Mutating a nanobody against a thioredoxin-like fold protein

A phenylalanine on a helix is the most distinctive residue of this site, its ring surrounded by side chains from all three CDR loops of the starting nanobody. The target is a thioredoxin-like fold domain-containing protein from Gammaproteobacteria, possibly just one domain of it, and the binder is a 124-residue VHH. Every structure and outcome here is computed, and none rests on a binding measurement.

Target sequence: MKKITVYGSGCAACHKLKKLVENLIKENNVTAEVQYSDNFAEMAKLGILSVPAIAIDGQVKSSGSIPKRDEILKWLI

Starting nanobody: QVQLVESGGGLVQAGDSLTLSCAASGRTISTYILGWFRQHPGKEREFVASIYPGDGRTYYADSVKGRFTISRDDVKNMVYLQMNSLKPEDTAVYYCAAVKLRRRGPGGYYEIYWGQGTQVTVSS

Predicted starting complex, target first:
């Protein structure tokens, strides 16, 4: 079971990334837990200063952009 | 730019309480996330506590949760850390931090301003 965290500031782009990840999980029947965090301390610990960002099982995959569907899917499978 | 000066550090015994203060100048802090970090001898700076502007949400490191309380006074331009039930492992230099979300990229970029630090030493 993958643990996925989307980090954000509450912005539209941040919510767009969260929704994109949730949709990809549903469409591909991925077993994962998705959460959203606006906790700056957790972002700083991971070296995240630009949002939105996505981490999977504690590893930062992207920050400061919304990755394309193909990229996100590769991380999920 | 915001400038931060910590005060209130010192030598205390285990079980004591201590209040750290951080005076901000150059900018009002009302739109900043405010925090405290600490650095143990020979180690990297670690998160202690943060408090958000507006709703005042707070976050704490697990090691201090229940013992430390962060607060802010936007009128006086101050941030505080109340430290209760102090332990020798709390010995560190404590840094005040102010964090501003800047408009860069799709969701923003967090810019951090640091104070000079204040020493807290807890003897057993």
């Amino acid at each position: 079971m993958k643990k996925i965290t989307v980090y954000g500031s509450g912005c539209a782009a941040c919510h767009k990334l969260k929704k994109l990840v949730e949709n990809l999980i549903k469409e591909n029947n991925v077993t994962a837990e998705v959460q959203y965090s606006d906790n700056f301390a957790e972002m700083a610990k991971l070296g995240i200063l630009s949002v939105p960002a996505i981490a999977i099982d504690g590893q930062v995959k992207s920050s400061g952009s919304i990755p394309k569907r193909d990229e996100i899917l590769k991380w999920l499978i | 730019q915001v400038q931060l000066v910590e005060s209130g550090g010192g030598l205390v015994q285990a079980g004591d309480s201590l209040t750290l203060s951080c005076a901000a100048s150059g900018r009002t802090i009302s739109t900043y996330i405010l925090g405290w970090f600490r650095q143990h001898p020979g180690k990297e700076r670690e998160f202690v506590a943060s408090i958000y502007p507006g709703d005042g949400r707070t976050y704490y490191a697990d090691s201090v949760k229940g013992r430390f309380t962060i607060s802010r006074d936007d009128v006086k331009n101050m941030v505080y850390l109340q430290m209760n039930s102090l332990k020798p492992e709390d010995t560190a230099v404590y840094y005040c931090a102010a964090v501003k979300l800047r408009r860069r990229g799709p969701g923003g970029y967090y810019e951090i301003y640091w104070g000079q630090g204040t020493q807290v030493t807890v003897s057993s």

Numbering runs sequentially along each chain and follows no antibody scheme. The phenylalanine is the target's Phe40, met at the start by the binder's Ile33, Tyr52, Val99 and Tyr110. CDR3 also runs along the target loop from Leu49 to Pro52, pairing backbone with backbone. All mutations are in the binder, and each round is made from and compared with the best design so far, the incumbent.

Round 1. With p.Tyr109Phe in CDR3, computed binding stays about level. Phenylalanine rests against the target's Leu49 and Ser50 just as tyrosine does. The two side chains differ only by a hydroxyl, which therefore seems to contribute little here. The starting design remains the incumbent.

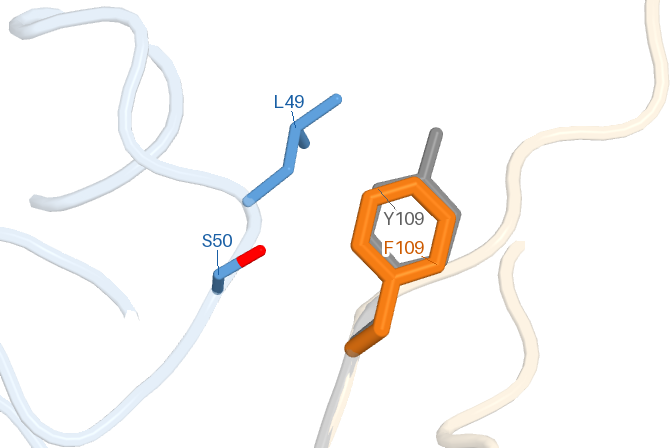
Close-up of p.Tyr109Phe beside target Leu49 and Ser50, with the old side chain in gray, the new one in orange and the target's residues in blue. Only one of the repeated predictions is pictured each time, with dashes for its possible hydrogen bonds; some don't hold up in repeat predictions, and the text doesn't count them.

Round 2. The CDR3 mutation p.Gly108Ala gives a better predicted binder. The backbone hydrogen bond from position 108 to the target's Val51 persists, and the changes appear next door. The binder's Pro106 leaves target Pro52 and Gly64 to sit against Ala13 and form a backbone hydrogen bond with it, while binder Gly107 loses its bond to target Ser9. Alanine allows fewer backbone conformations than glycine, so it may settle the loop in this new position. The variant becomes the incumbent.

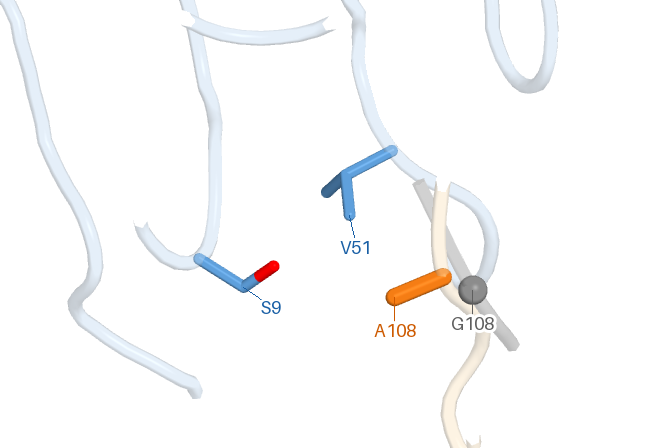
Close-up of p.Gly108Ala with target Ser9 and Val51.

Round 3. Computed binding goes down sharply with p.Tyr109Lys. The incumbent's tyrosine lies against the target's Ser50, whereas lysine only grazes Leu49 and Ser50, and the hydrogen bond between binder Pro106 and target Ala13 disappears. A flexible, charged chain probably supports this part of CDR3 less well than a flat ring. Tyr109 stays.

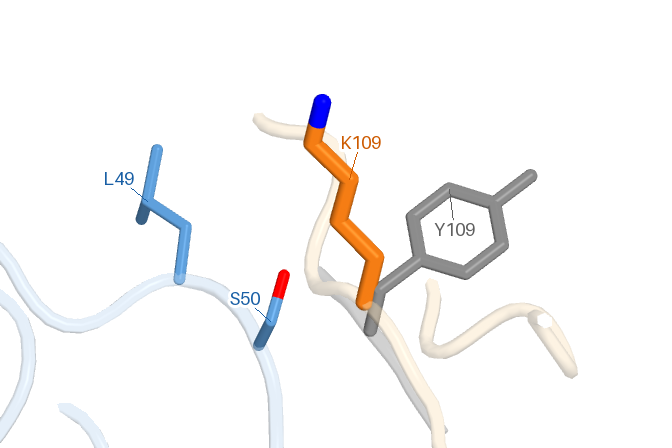
Close-up of p.Tyr109Lys with target Leu49 and Ser50.

Round 4. The p.Tyr110Arg variant, also in CDR3, is a far poorer predicted binder. Tyr110 fits against the target's Phe40, Met43 and Leu49 and makes a backbone hydrogen bond with Leu49. With arginine the complex has no reliable pose, so its contacts cannot be read. These target side chains are all nonpolar and would offer a charged group little in return for the water it sheds. The incumbent stands.

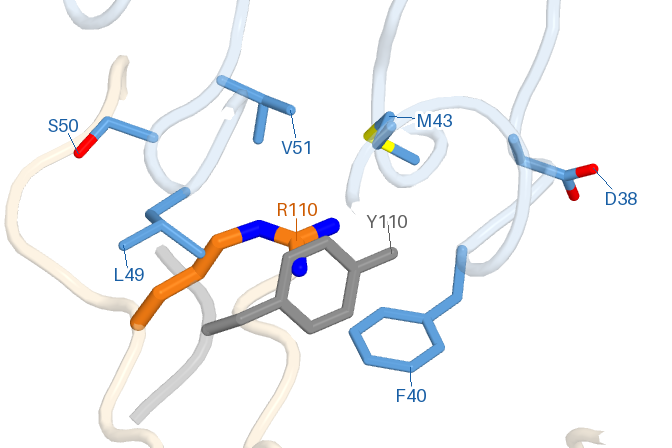
Close-up of p.Tyr110Arg with target residues including Phe40, Met43 and Leu49.

Round 5. Introducing p.Val99Leu near the base of CDR3 sends computed binding steeply down. Leucine still touches the target's Phe40, as valine does, but binder Tyr110 loses contact with target Met43 and binder Pro106 loses its hydrogen bond to target Ala13. Leucine branches one carbon farther from the backbone than valine, and that shape may push the rest of the loop out of place. Val99 is retained.

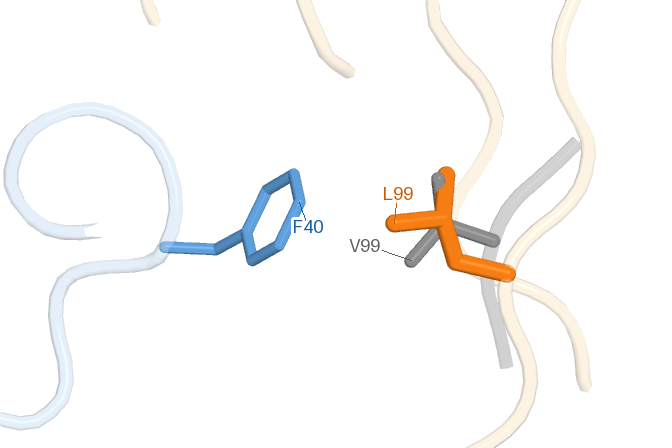
Close-up of p.Val99Leu with target Phe40.

Round 6. For p.Tyr109Asp, the result is a much poorer predicted binder. Aspartate forms a hydrogen bond with the target's Ser50, in place of the tyrosine's packing against it, but the bond evidently does not compensate. Both charges have now fared badly at this position while phenylalanine is tolerated, which suggests that the uncharged ring is what counts. The mutation is dropped.

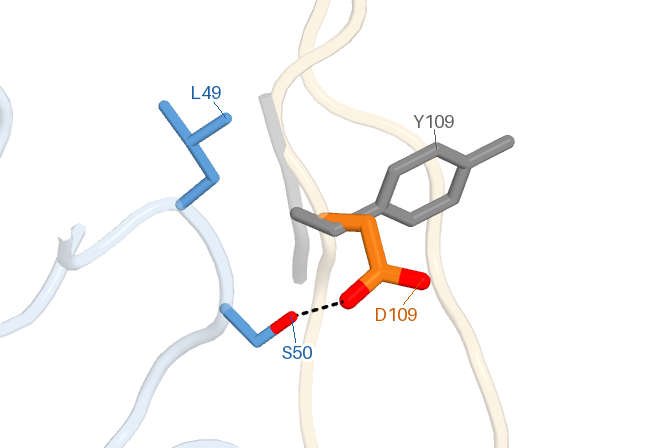
Close-up of p.Tyr109Asp with target Leu49 and Ser50.

Round 7. Computed binding falls a long way with p.Leu101Glu in CDR3. Glutamate keeps the leucine's contact with the target's Ser9 and adds a hydrogen bond to it, while the binder's framework residue Phe37 parts from target Ala44. The contacts alone hardly explain so large a loss. One possibility is that partly burying a carboxylate costs more than a bond to serine repays. Leu101 stays.

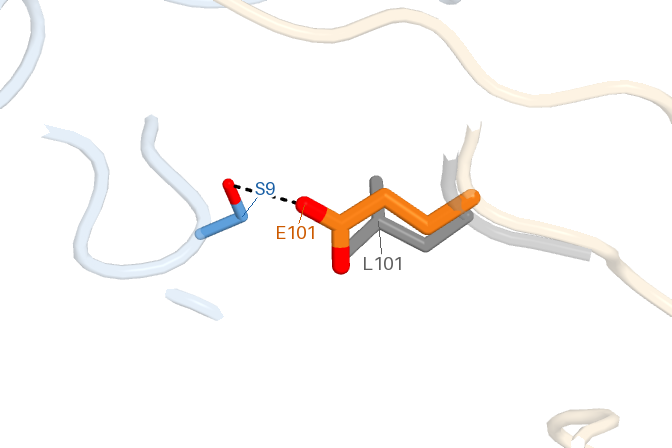
Close-up of p.Leu101Glu with target Ser9.

Round 8. With p.Tyr110Trp, computed binding goes up. Tryptophan has the same partners as tyrosine, lying against the target's Phe40, Met43 and Leu49 and keeping the backbone hydrogen bond to Leu49. Its larger double ring plausibly covers this nonpolar patch more completely. The variant is the new incumbent, carrying Ala108 and Trp110.

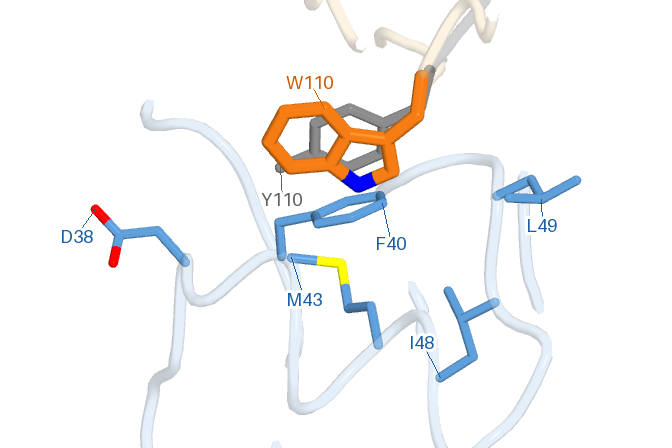
Close-up of p.Tyr110Trp with target residues including Phe40, Met43 and Leu49.

Round 9. The pair p.Ser50Val/p.Gly107Ile, in CDR2 and CDR3 respectively, makes a far poorer predicted binder. Valine presses against the target's Phe40 and Ala41, which the binder's Ser50 only brushes. Isoleucine settles on target Pro52 and Gly64, where glycine has just faint contact with Cys11, Ala13, Val51 and Pro52. Meanwhile binder Pro106 loses both its packing and its hydrogen bond with target Ala13. The added bulk may displace the loop tip, but neither mutation can be blamed alone, and neither is kept.

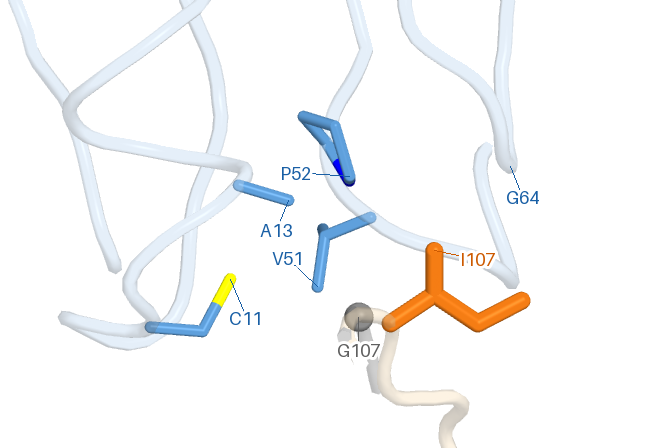
Close-up of p.Gly107Ile with target residues including Ala13, Pro52 and Gly64.

Round 10. Computed binding goes down heavily with p.Trp110Glu. The tryptophan's ring over the target's Phe40, Met43 and Leu49 is gone, and no dependable pose emerges for the variant. Together with the arginine result, this points to a patch that wants a broad aromatic surface and disfavors charge of either sign. Trp110 remains.

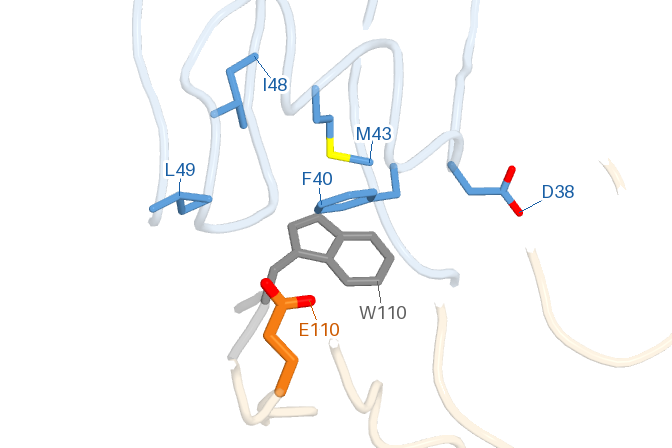
Close-up of p.Trp110Glu, laid onto the earlier design's pose, with target residues including Phe40, Met43 and Leu49.

Round 11. The p.Ala108Ile variant is a much poorer predicted binder. Ala108 hydrogen-bonds through its backbone to the target's Val51, but with isoleucine the nanobody cannot be placed with confidence. Backbone pairing holds the chains close together, so there is probably room for a methyl group but not for a bulky branched side chain. Ala108 is retained.

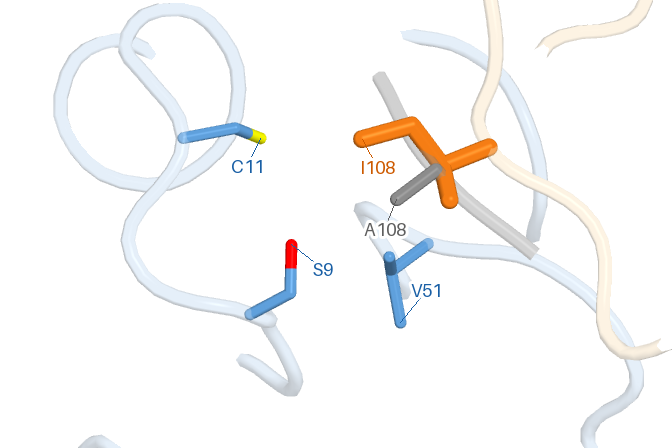
Close-up of p.Ala108Ile with target Ser9, Cys11 and Val51.

Round 12. Computed binding is essentially unchanged by p.Val99Ile. Isoleucine meets the target's Phe40 as valine does. It has the same atoms as the leucine of round 5 but shares valine's branch at the beta carbon, so shape appears to matter more here than size. With nothing gained, the incumbent keeps Val99.

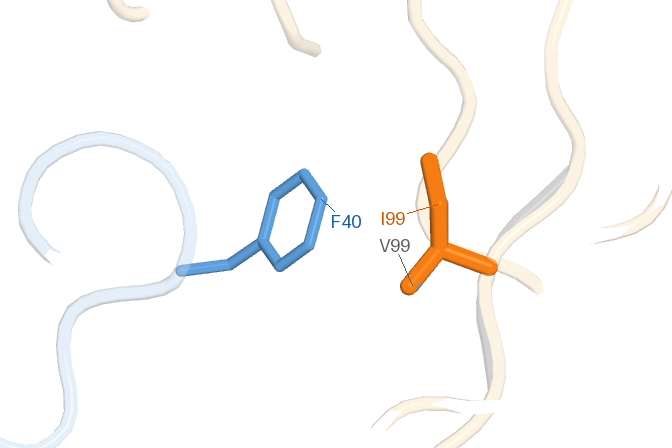
Close-up of p.Val99Ile with target Phe40.

Round 13. Combining p.Val99His/p.Ala108Glu yields a far poorer predicted binder. In the incumbent these positions touch the target's Phe40 and pair with its Val51, respectively, while the variant's pose is too uncertain to interpret. Histidine lacks the beta branch and glutamate brings length and charge to a seemingly tight spot, so either or both could be responsible. Both are discarded.

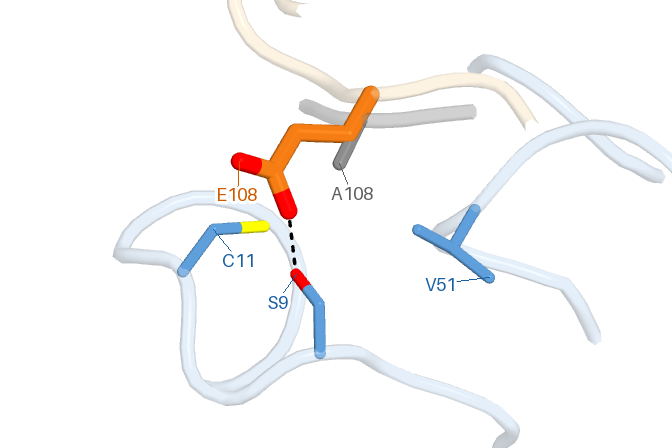
Close-up of p.Ala108Glu with target Ser9, Cys11 and Val51.

Round 14. With p.Tyr109Ser/p.Ile112Trp, both in CDR3, computed binding drops steeply. Beforehand, Tyr109 rests on the target's Ser50 and Ile112 on its Phe40; afterwards there is no trustworthy pose. Losing the ring at 109 could be enough, judging by rounds 3 and 6, so the effect of tryptophan at 112 remains unknown. The incumbent is unchanged.

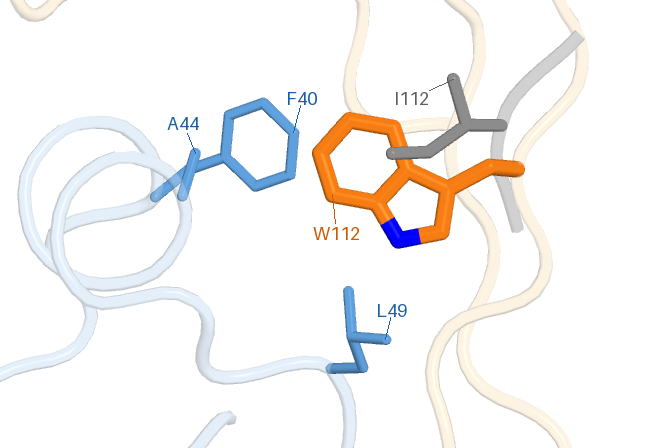
Close-up of p.Ile112Trp with target Phe40, Ala44 and Leu49.

Round 15. The CDR2 mutation p.Tyr59Ser leaves computed binding about where it is. Tyrosine lies across the target's Asn39 and Ala41, while serine only skims Ala41. That a whole ring can go with so little effect suggests this contact is peripheral. The tie leaves Tyr59 in place.

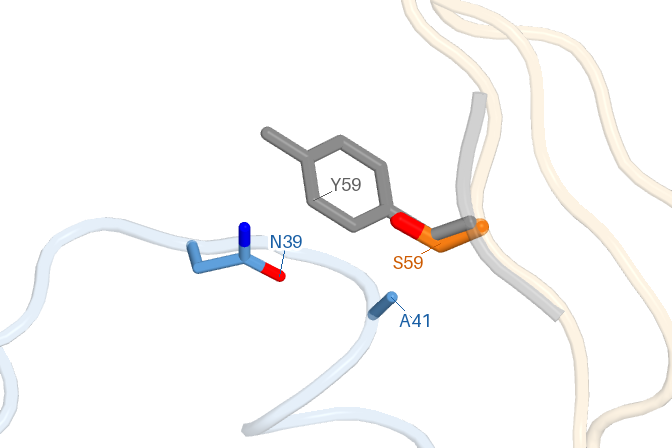
Close-up of p.Tyr59Ser with target Asn39 and Ala41.

Round 16. A far poorer predicted binder results from p.Ala108Val/p.Ile112Lys. The incumbent pairs Ala108 with the target's Val51 and sets Ile112 against its Phe40, but the variant finds no convincing pose. Valine may crowd position 108, as isoleucine seems to, and lysine would put a charge beside a nonpolar ring. Their effects cannot be separated, and neither goes forward.

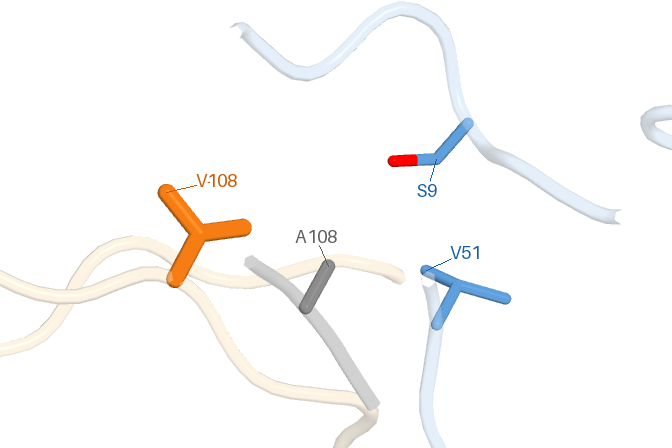
Close-up of p.Ala108Val, laid onto the earlier design's pose, with target Ser9 and Val51.

Round 17. Computed binding goes down with p.Ser50Asn in the binder's CDR2. Asparagine, like serine, makes only glancing contact with the target's Phe40 and Ala41, so the contacts do not account for the loss. Space may be limited here, which would also fit the valine of round 9, although that variant has a second mutation. The binder keeps Ser50.

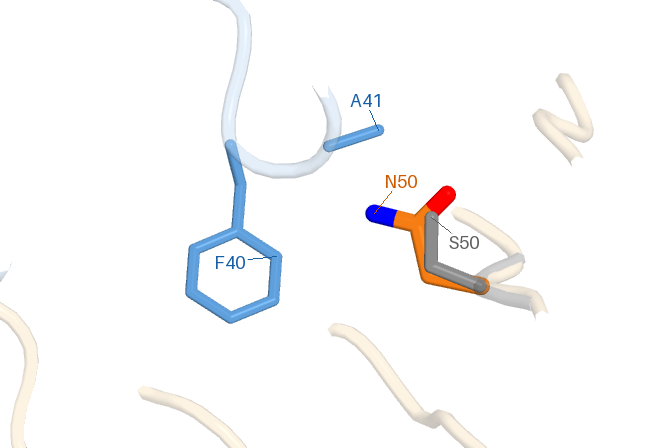
Close-up of p.Ser50Asn with target Phe40 and Ala41.

Round 18. The p.Ile112Phe variant is neither a better nor a poorer predicted binder to any clear degree. Phenylalanine keeps the isoleucine's contact with the target's Phe40 and extends to Leu49. An aromatic ring evidently fits on this nonpolar surface, though the extra reach brings no clear benefit by itself. The incumbent holds.

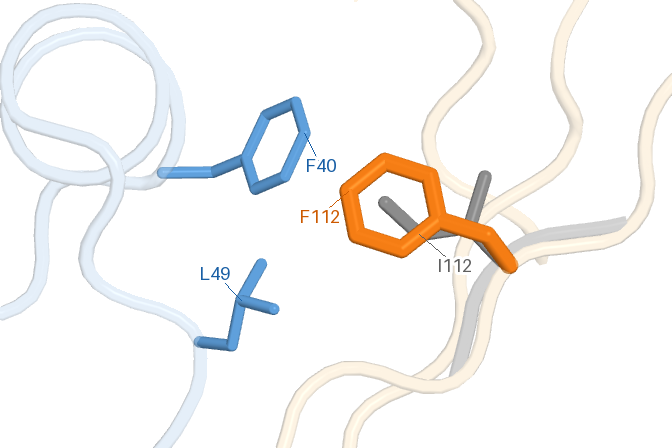
Close-up of p.Ile112Phe with target Phe40 and Leu49.

Round 19. With p.Gly107Phe/p.Ile112Tyr, computed binding goes up. Where glycine hardly meets the target, Phe107 lies against its Ala13, Pro52, Gly64 and Ser65, and Tyr112 spans target Phe40 and Leu49 where isoleucine reaches Phe40 alone. Binder Phe37 loses contact with target Phe40, and binder Pro106 stops packing against target Ala13 but keeps its backbone hydrogen bond there. A flat ring may suit the surface around Pro52 better than the branched isoleucine of round 9. Neither mutation is tested alone, however, so the credit belongs to the pair, and both enter the incumbent.

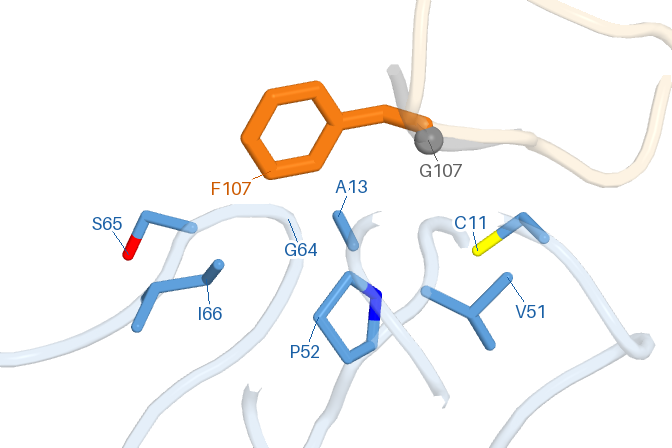
Close-up of p.Gly107Phe with target residues including Ala13, Pro52, Gly64 and Ser65.

The best design overall is the round 19 variant, p.Gly107Phe/p.Gly108Ala/p.Tyr110Trp/p.Ile112Tyr relative to the start. It is a far better predicted binder than the starting nanobody, and its interface is modelled with confidence.

Final nanobody: QVQLVESGGGLVQAGDSLTLSCAASGRTISTYILGWFRQHPGKEREFVASIYPGDGRTYYADSVKGRFTISRDDVKNMVYLQMNSLKPEDTAVYYCAAVKLRRRGPFAYWEYYWGQGTQVTVSS

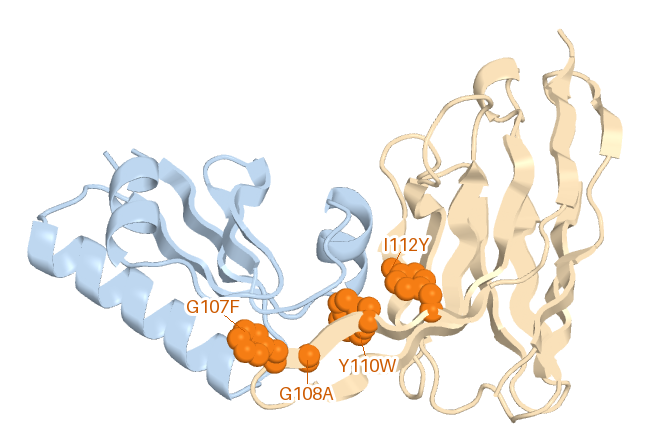
The whole final complex, with the target in pale blue, the binder in pale orange and the side chains that differ from the start as orange spheres.

The predictions favor a binder that covers the target's nonpolar patch of Phe40, Met43 and Leu49 while pairing its backbone with Leu49 and Val51. Binder position 110 takes part in both and does best with tryptophan. Beside target Phe40, position 99 prefers a beta-branched valine or isoleucine, and position 112 accepts isoleucine or a phenylalanine-sized ring. Along the paired backbone, 108 does best with alanine and 109 with tyrosine or phenylalanine. At the loop tip, the best design has Pro106 hydrogen-bonded to the backbone of target Ala12 and Ala13, and Phe107, supported only in combination with Tyr112, over target Pro52 and Gly64. The binder's Ile33, Phe37, Phe47, Tyr52 and Tyr60 contact the target helix from Phe40 to Lys45 but are untested, and its Tyr59 appears dispensable.

The same predictions argue against charge at binder positions 101, 109 and 110, against bulk at 108, against leucine at 99 and against enlarging the binder's Ser50. New side-chain hydrogen bonds to the target's serines do not make up for lost leucine or aromatic side chains. What this site appears to favor is close-fitting nonpolar and aromatic side chains on a CDR3 whose backbone stays paired with the target's.